# Designing a nanobody against an archaeal Lrp/AsnC family regulator

The target is an Lrp/AsnC family transcriptional regulator from Archaea.

Target sequence: MITAYFLCKARQGKLKIAANSLREHEELEDVNETLGNYDIICKGVFEDMDDLKTFIQNKLQITDGIKDTETLMVIG

Starting nanobody, numbered sequentially along the chain: QVQLVESGGGLVQAGGSLRLSCAASGFTGTILKSHWYRQAPGKEREWVAAIFYRSGKTHYADSVKGRFTISRDNAKNTVYLQMNSLKPEDTAVYYCNVKALTRDRYQIYYWGQGTQVTVSA

Backbone model:
Amino acid sequence: MITAYFLCKARQGKLKIAANSLREHEELEDVNETLGNYDIICKGVFEDMDDLKTFIQNKLQITDGIKDTETLMVIG
Amino acid sequence: QVQLVESGGGLVQAGGSLRLSCAASGFTGTILKSHWYRQAPGKEREWVAAIFYRSGKTHYADSVKGRFTISRDNAKNTVYLQMNSLKPEDTAVYYCNVKALTRDRYQIYYWGQGTQVTVSA
């Protein structure tokens, strides 16, 4: 099992849409809007690297209102 | 108010089977995933199984793989845990946990009250 945090930037004017769209993904937990360099932080748990990679490519990065993402894999 | 009610626990001999149910009532949102957890006396609660509602993917703790099966019935808002080949070490209170999305797009986590499973040697 792999735990990862995602730091997301929303497109201008799209923060609420981006956060709500991320909350629709069953893989994600604790989707929170933030103040700082990133607009949203969330967490997911994945079976393996292929599961994580598939989620990033097919769901996270194409989420409505999302401009950019950064993945932080938990190592401990 | 949303309530989760576990049922189907009881006393069973080793090698036996039980089917746990977790029924959700009063719910108006969308269930995204469900988990089963268990807690034996004097031990920390441990994760047992998960089901993701949209993909249909299931996941199991190593200690129960091949013996336990998680499933759901969307029409009844119910998640099940079929427990086969039960061992005394499976003795615990079993809890269901549901992650849901409300109509207002809030993520909410609900817990049931638990159901006792006792496996005698």
């Amino acid at each position: 099992m792999i735990t990862a945090y995602f730091l997301c930037k929303a497109r201008q004017g799209k923060l609420k849409i981006a956060a709500n769209s991320l909350r629709e993904h069953e893989e994600l937990e604790d989707v929170n809007e933030t103040l700082g360099n990133y607009d949203i932080i969330c967490k997911g748990v994945f079976e393996d690297m292929d599961d994580l990679k598939t989620f990033i490519q097919n769901k996270l990065q194409i989420t409505d209102g999302i401009k950019d993402t950064e993945t932080l894999m938990v190592i401990g | 108010q949303v309530q989760l009610v576990e049922s189907g626990g009881g006393l069973v001999q080793a090698g036996g089977s039980l089917r746990l149910s977790c029924a959700a009532s009063g719910f108006t949102g969308t269930i995204l995933k469900s988990h089963w957890y268990r807690q034996a006396p004097g031990k920390e609660r441990e994760w047992v199984a998960a089901i993701f509602y949209r993909s249909g993917k299931t996941h199991y703790a190593d200690s129960v793989k091949g013996r336990f099966t998680i499933s759901r019935d969307n029409a009844k808002n119910t998640v099940y845990l079929q427990m086969n080949s039960l061992k005394p070490e499976d003795t615990a209170v079993y809890y269901c946990n549901v992650k849901a999305l409300t109509r207002d797009r809030y993520q909410i986590y609900y817990w049931g009250q638990g159901t006792q499973v006792t496996v005698s040697a």

Every structure and outcome here comes from computational prediction, with no lab measurement.

## The CDR loops and the target's glutamates

The binder's K33, in CDR1, lies against target E29 and forms a salt bridge with it. What is the impact of K33R on binding strength?

Predicted binding strength is essentially unaffected, so the starting design remains the reference, the best design so far and the basis for the next step. R33 keeps the salt bridge but loses the packing, while binder Q107 gains a hydrogen bond to the backbone of target L28. Either positive side chain seems able to pair with this glutamate.

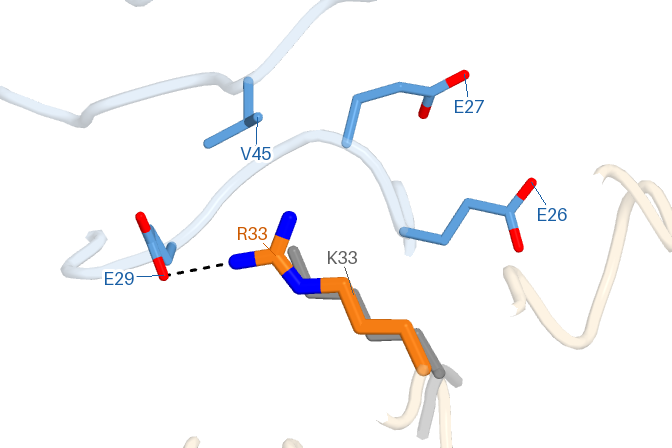
K33R near target E26, E27 and E29, with the old side chain in gray, the new one in orange and target residues in blue. Dashes in these pictures mark polar contacts in a single prediction; the text follows the consensus of the predictions, so the two can differ.

In CDR2, binder R54 forms a salt bridge with target E24 and hydrogen-bonds to its backbone, and both R54 and S55 hydrogen-bond to target E26. Is R54K/S55N affinity-enhancing, affinity-reducing or neutral?

It is predicted to be affinity-reducing, and no reliable binding pose emerges. Although both substitutions look conservative, these hydrogen bonds may depend on precise side-chain shape. The two effects cannot be separated.

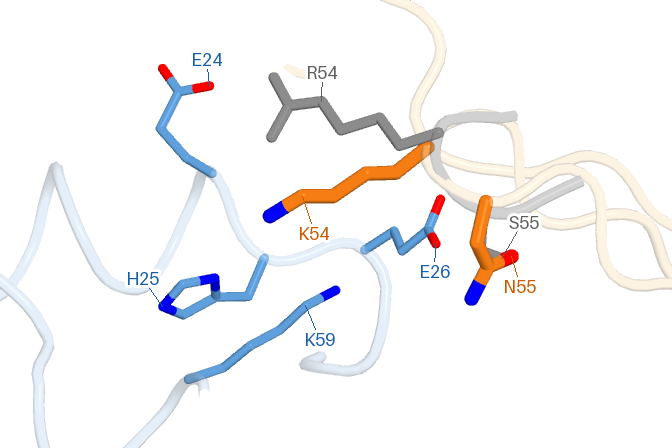
R54K/S55N laid onto the reference pose, beside target E24, H25 and E26.

Binder R105, in CDR3, rests against target N20 and pairs with the charge of E24. Does R105L help or hurt?

Neither, in the prediction. L105 gives up the salt bridge but lies against both target residues, which suggests that packing can stand in for charge here.

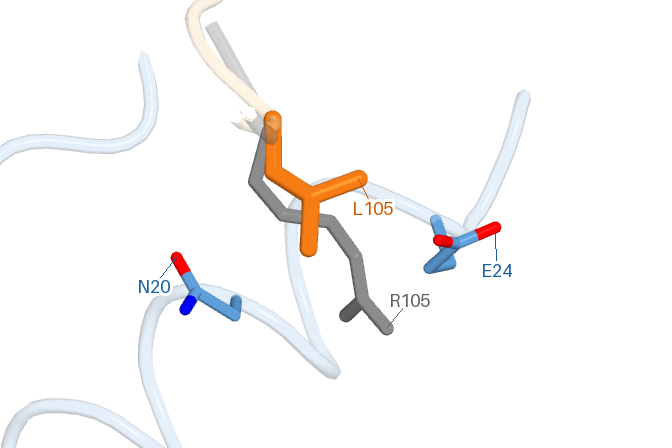
R105L beside target N20 and E24.

Binder Y53 hydrogen-bonds to target E26 through its backbone, and S55 does so through both backbone and side chain. Binder Y109 only grazes target E29 and D30. How does Y53D/S55T/Y109V affect binding strength?

Computed binding strength decreases, and the complex cannot be modelled with confidence. An aspartate close to target E26 could be repelled, though the other substitutions may also contribute.

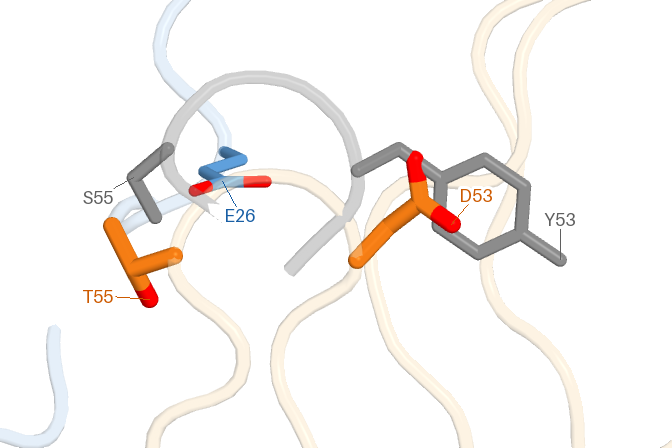
Y53D and S55T beside target E26.

With binder R105 still contacting target N20 and E24, is R105Y affinity-enhancing, affinity-reducing or neutral?

It is predicted to be affinity-enhancing and becomes the reference. Y105 spreads across target N20, R23 and E24 and hydrogen-bonds to E24. A broad ring probably covers this helical surface better than arginine or leucine does.

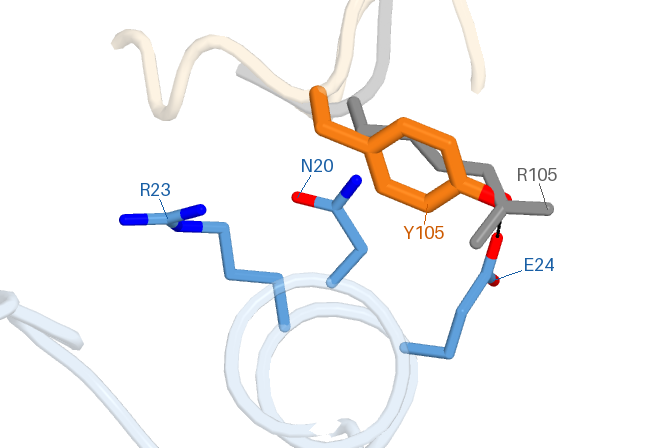
R105Y beside target N20, R23 and E24.

## The target's helix and adjoining loop

Binder L32 lightly brushes target R23, E24 and E26, while binder S55 hydrogen-bonds to E26. Does L32W/S55R help or hurt?

It hurts predicted binding badly, leaving no dependable pose. Both replacements are much larger and may crowd the target's loop, and arginine also removes the serine hydroxyl that holds E26.

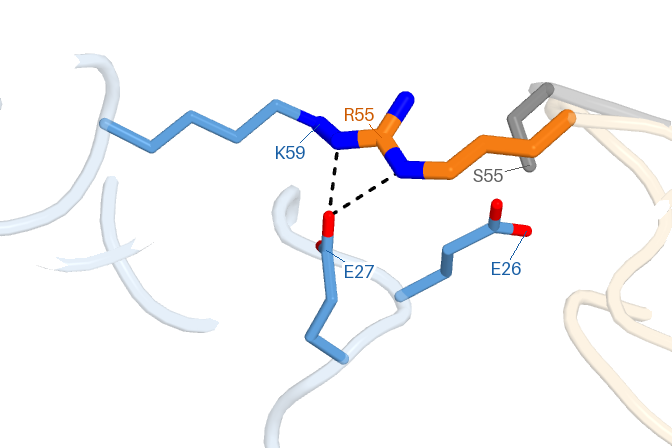
S55R near target E26, E27 and K59.

Binder F52 covers target E26 and E27, and the backbone of binder Y53 bonds to E26. Binder Q107 sits against target R23, D30 and V31, hydrogen-bonding to the backbone of the latter two. What does F52Q/Y53L/Q107R do to binding strength?

Predicted binding strength falls sharply, and the nanobody's placement becomes uncertain. Losing aromatic packing or putting an arginine beside target R23 could each be costly, but this step isolates neither.

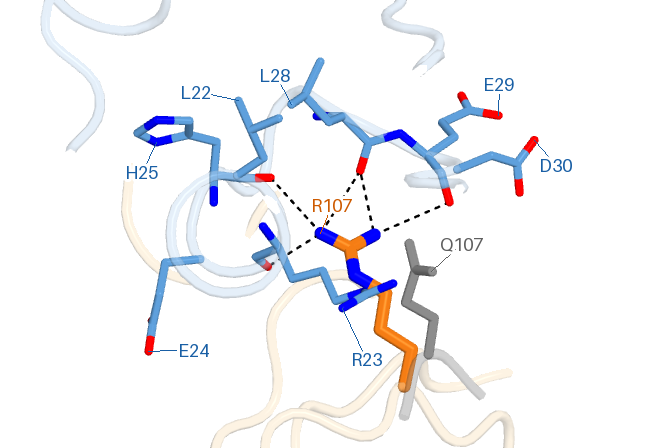
Q107R among target residues including R23, L28 and D30.

Binder K33 now bonds to the backbone of target E26 as well as pairing with E29, and binder K99 bonds to the backbone of target L28. Is K33R/K99F affinity-enhancing, affinity-reducing or neutral?

The pair is modelled as affinity-enhancing, and both substitutions join the reference. R33 keeps the salt bridge and bonds to the backbones of target E26 and E27, while F99 lies against E29. Binder R54 gains packing on target E26, binder F52 loses it on E27, and binder Q107 moves its hydrogen bonds to the backbones of target R23 and L28.

K33R alone is neutral in the starting design, so the gain plausibly comes from F99 or from the two together, with the ring covering E29 while arginine meets its charge.

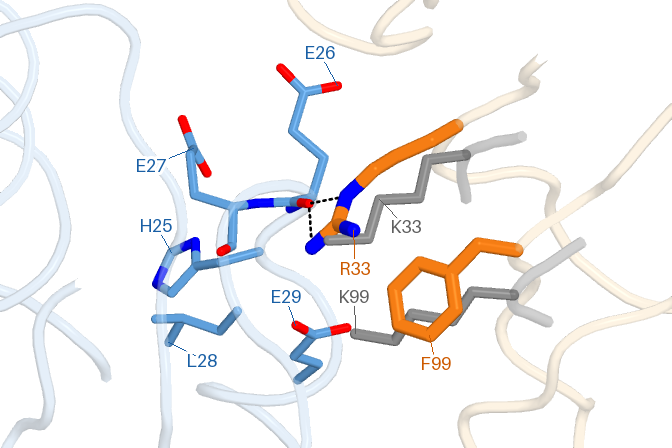
K33R/K99F beside the target loop from H25 to E29.

Binder L32 touches target E26, binder R33 holds E26, E27 and E29, and binder L101 rests on R23 and E24. Does L32D/R33H/L101K help or hurt?

It is predicted to hurt greatly, with no trustworthy pose to inspect. Each change has a possible cost: aspartate brings negative charge toward target E26, histidine is shorter than arginine and mostly uncharged, and lysine brings positive charge toward target R23.

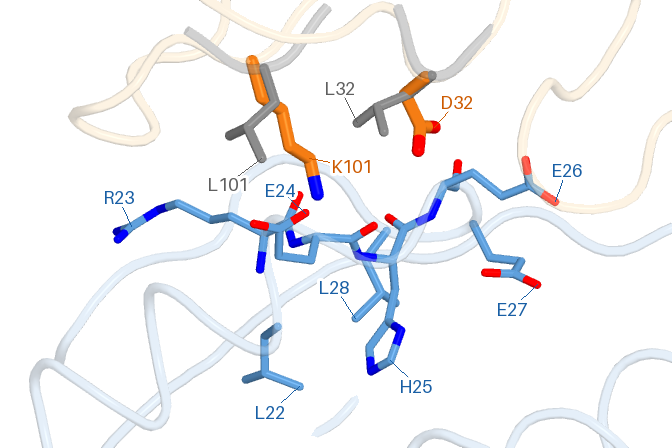
L32D and L101K laid onto the reference pose, near target R23, E24 and E26.

The ring of binder F52 lies against target E26. What is the impact of F52N on binding strength?

Computed binding strength drops steeply. N52 still touches E26, and binder Y105 gains a hydrogen bond to target E24, but binder R54 loses both its E24 salt bridge and its E26 packing. The ring may therefore help position the rest of CDR2 in a way that a small polar side chain cannot.

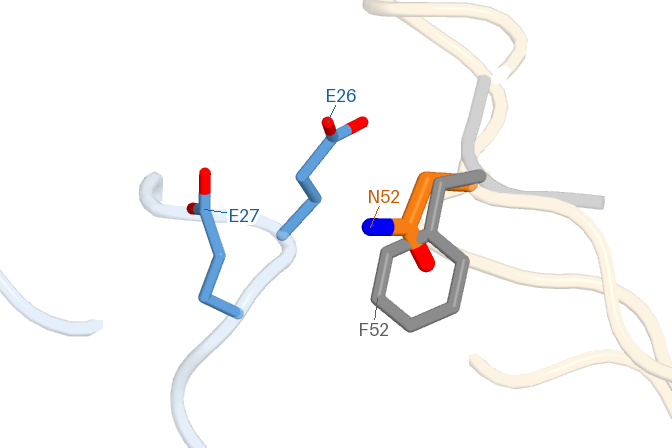
F52N beside target E26 and E27.

## CDR3 and its neighbours

Binder R33 engages target E29 and the backbones of E26 and E27, while binder Y105 covers N20 and E24. Is R33K/Y105G affinity-enhancing, affinity-reducing or neutral?

It is strongly affinity-reducing in the prediction. K33 retains only the salt bridge, G105 hardly reaches target N20 and R23, and binder L101 loses its packing against R23. The likely cause is a looser hold on the helix, the loop or both.

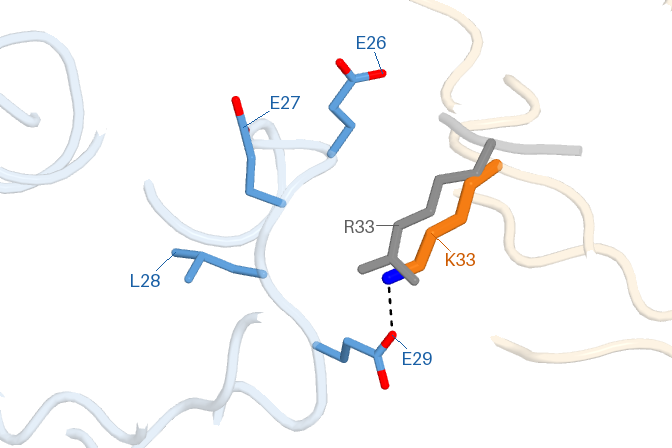
R33K beside target E26, E27, L28 and E29.

Binder Y105 rests on target N20 and E24. Does Y105F help or hurt?

Neither: predicted binding is about the same, and the reference keeps tyrosine. F105 touches the same two residues, suggesting that the ring matters more than its hydroxyl.

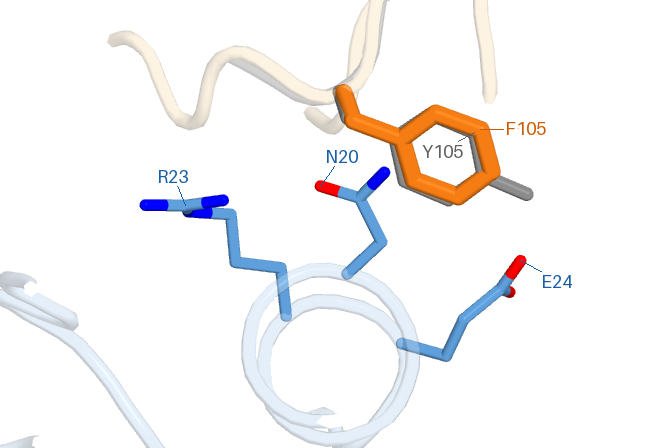
Y105F beside target N20, R23 and E24.

Binder F99 contacts target E29, binder L101 contacts R23 and E24, and binder Y105 contacts N20 and E24. How does F99L/L101I/Y105F affect binding strength?

Modelled binding strength decreases. I101 and F105 preserve their contacts, but L99 only skims target L28 and E29. New packing by binder W47 on target M1 and binder F52 on target E27 does not compensate. Since Y105F alone is neutral, losing the ring at 99 is a likely cause, although L101I may contribute.

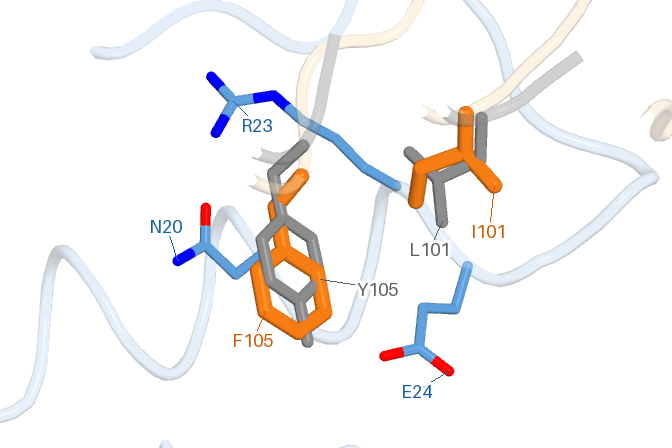
L101I and Y105F beside target N20, R23 and E24.

## CDR1 and CDR2 around target E26

Binder R33 and R54 form salt bridges with target E29 and E24, respectively, and both hydrogen-bond to the target's backbone. Is R33I/R54K affinity-enhancing, affinity-reducing or neutral?

It is predicted to be strongly affinity-reducing and yields no convincing pose. Isoleucine cannot form a salt bridge, and lysine lacks arginine's broad hydrogen-bonding tip, so either substitution could disrupt this polar network.

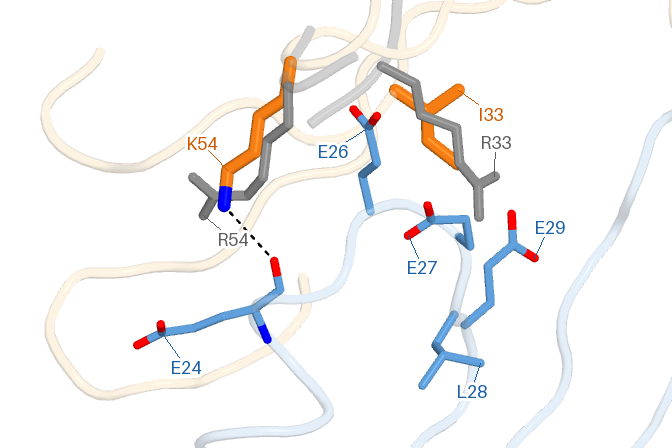
R33I/R54K near target E24, E26, E27 and E29.

Binder S34 makes no lasting target contact, binder Y53 bonds to target E26 through its backbone, and binder Y109 hydrogen-bonds to target E29. Does S34T/Y53G/Y109H help or hurt?

It helps predicted binding, and all three substitutions enter the reference. G53 keeps the backbone bond, T34 still has no steady contact, and H109 only brushes E29. Binder F52 regains its packing against target E27. Glycine may let CDR2 settle more comfortably, but the contacts do not clearly explain the gain.

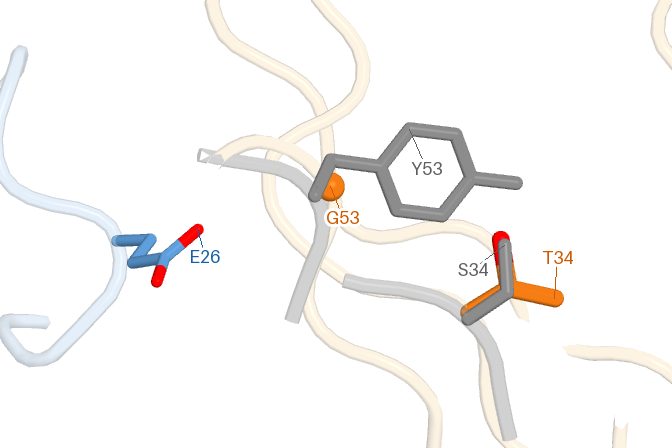
S34T and Y53G, shown with target E26.

Binder F52 covers target E26 and E27, binder S55 hydrogen-bonds to E26, and binder Y105 lies on N20 and E24. What is the impact of F52R/S55N/Y105L on binding strength?

Predicted binding strength decreases greatly. R52 still touches target E26 and adds salt bridges with E27 and D51 and a hydrogen bond to the V45 backbone. N55 keeps the E26 bonds, but L105 touches only N20, and binder R54 loses its E24 salt bridge, as it does with F52N. The new charge pairs apparently cannot make up for the lost rings and salt bridge.

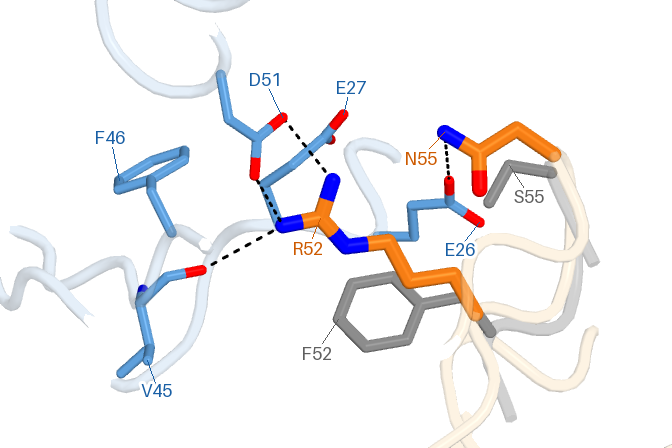
F52R and S55N near target E26, E27, V45 and D51.

## The whole interface

The best design carries K33R/S34T/Y53G/K99F/R105Y/Y109H. It is predicted to bind far better than the starting nanobody, and its interface is modelled with confidence.

Final sequence: QVQLVESGGGLVQAGGSLRLSCAASGFTGTILRTHWYRQAPGKEREWVAAIFGRSGKTHYADSVKGRFTISRDNAKNTVYLQMNSLKPEDTAVYYCNVFALTRDYYQIHYWGQGTQVTVSA

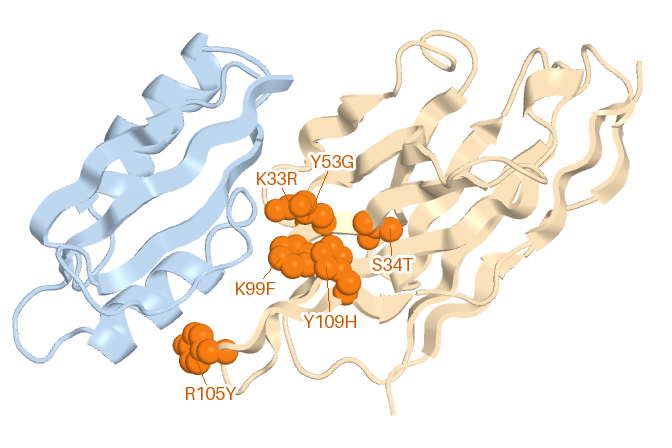
The final complex, with the target in pale blue, the binder in pale orange and side chains that differ from the start as orange spheres.

The predictions favor a binder that meets the target's acidic stretch from E24 to E29 with well-placed hydrogen-bond donors. Arginines at binder positions 33 and 54 each pair with a glutamate and also reach the target's backbone. The binder's backbone from 53 to 55, together with the small S55 side chain, holds target E26, and glycine suffices at 53. Binder Q107 adds bonds to the target's backbone.

Around this polar core, the predictions favor aromatic packing: binder F52 on target E26 and E27, tyrosine or phenylalanine at 105 on target N20 and E24, and probably binder F99 on target E29. Leucines at 32 and 101 add further packing. The evidence is most direct at 52 and 105, where single substitutions change the outcome.

The predictions argue against stripping out these rings, even in exchange for extra salt bridges. Less certainly, because the substitutions come in groups, they also disfavor acidic residues near target E26, bulky residues at 32 and 55, and replacing the arginines at 33 and 54.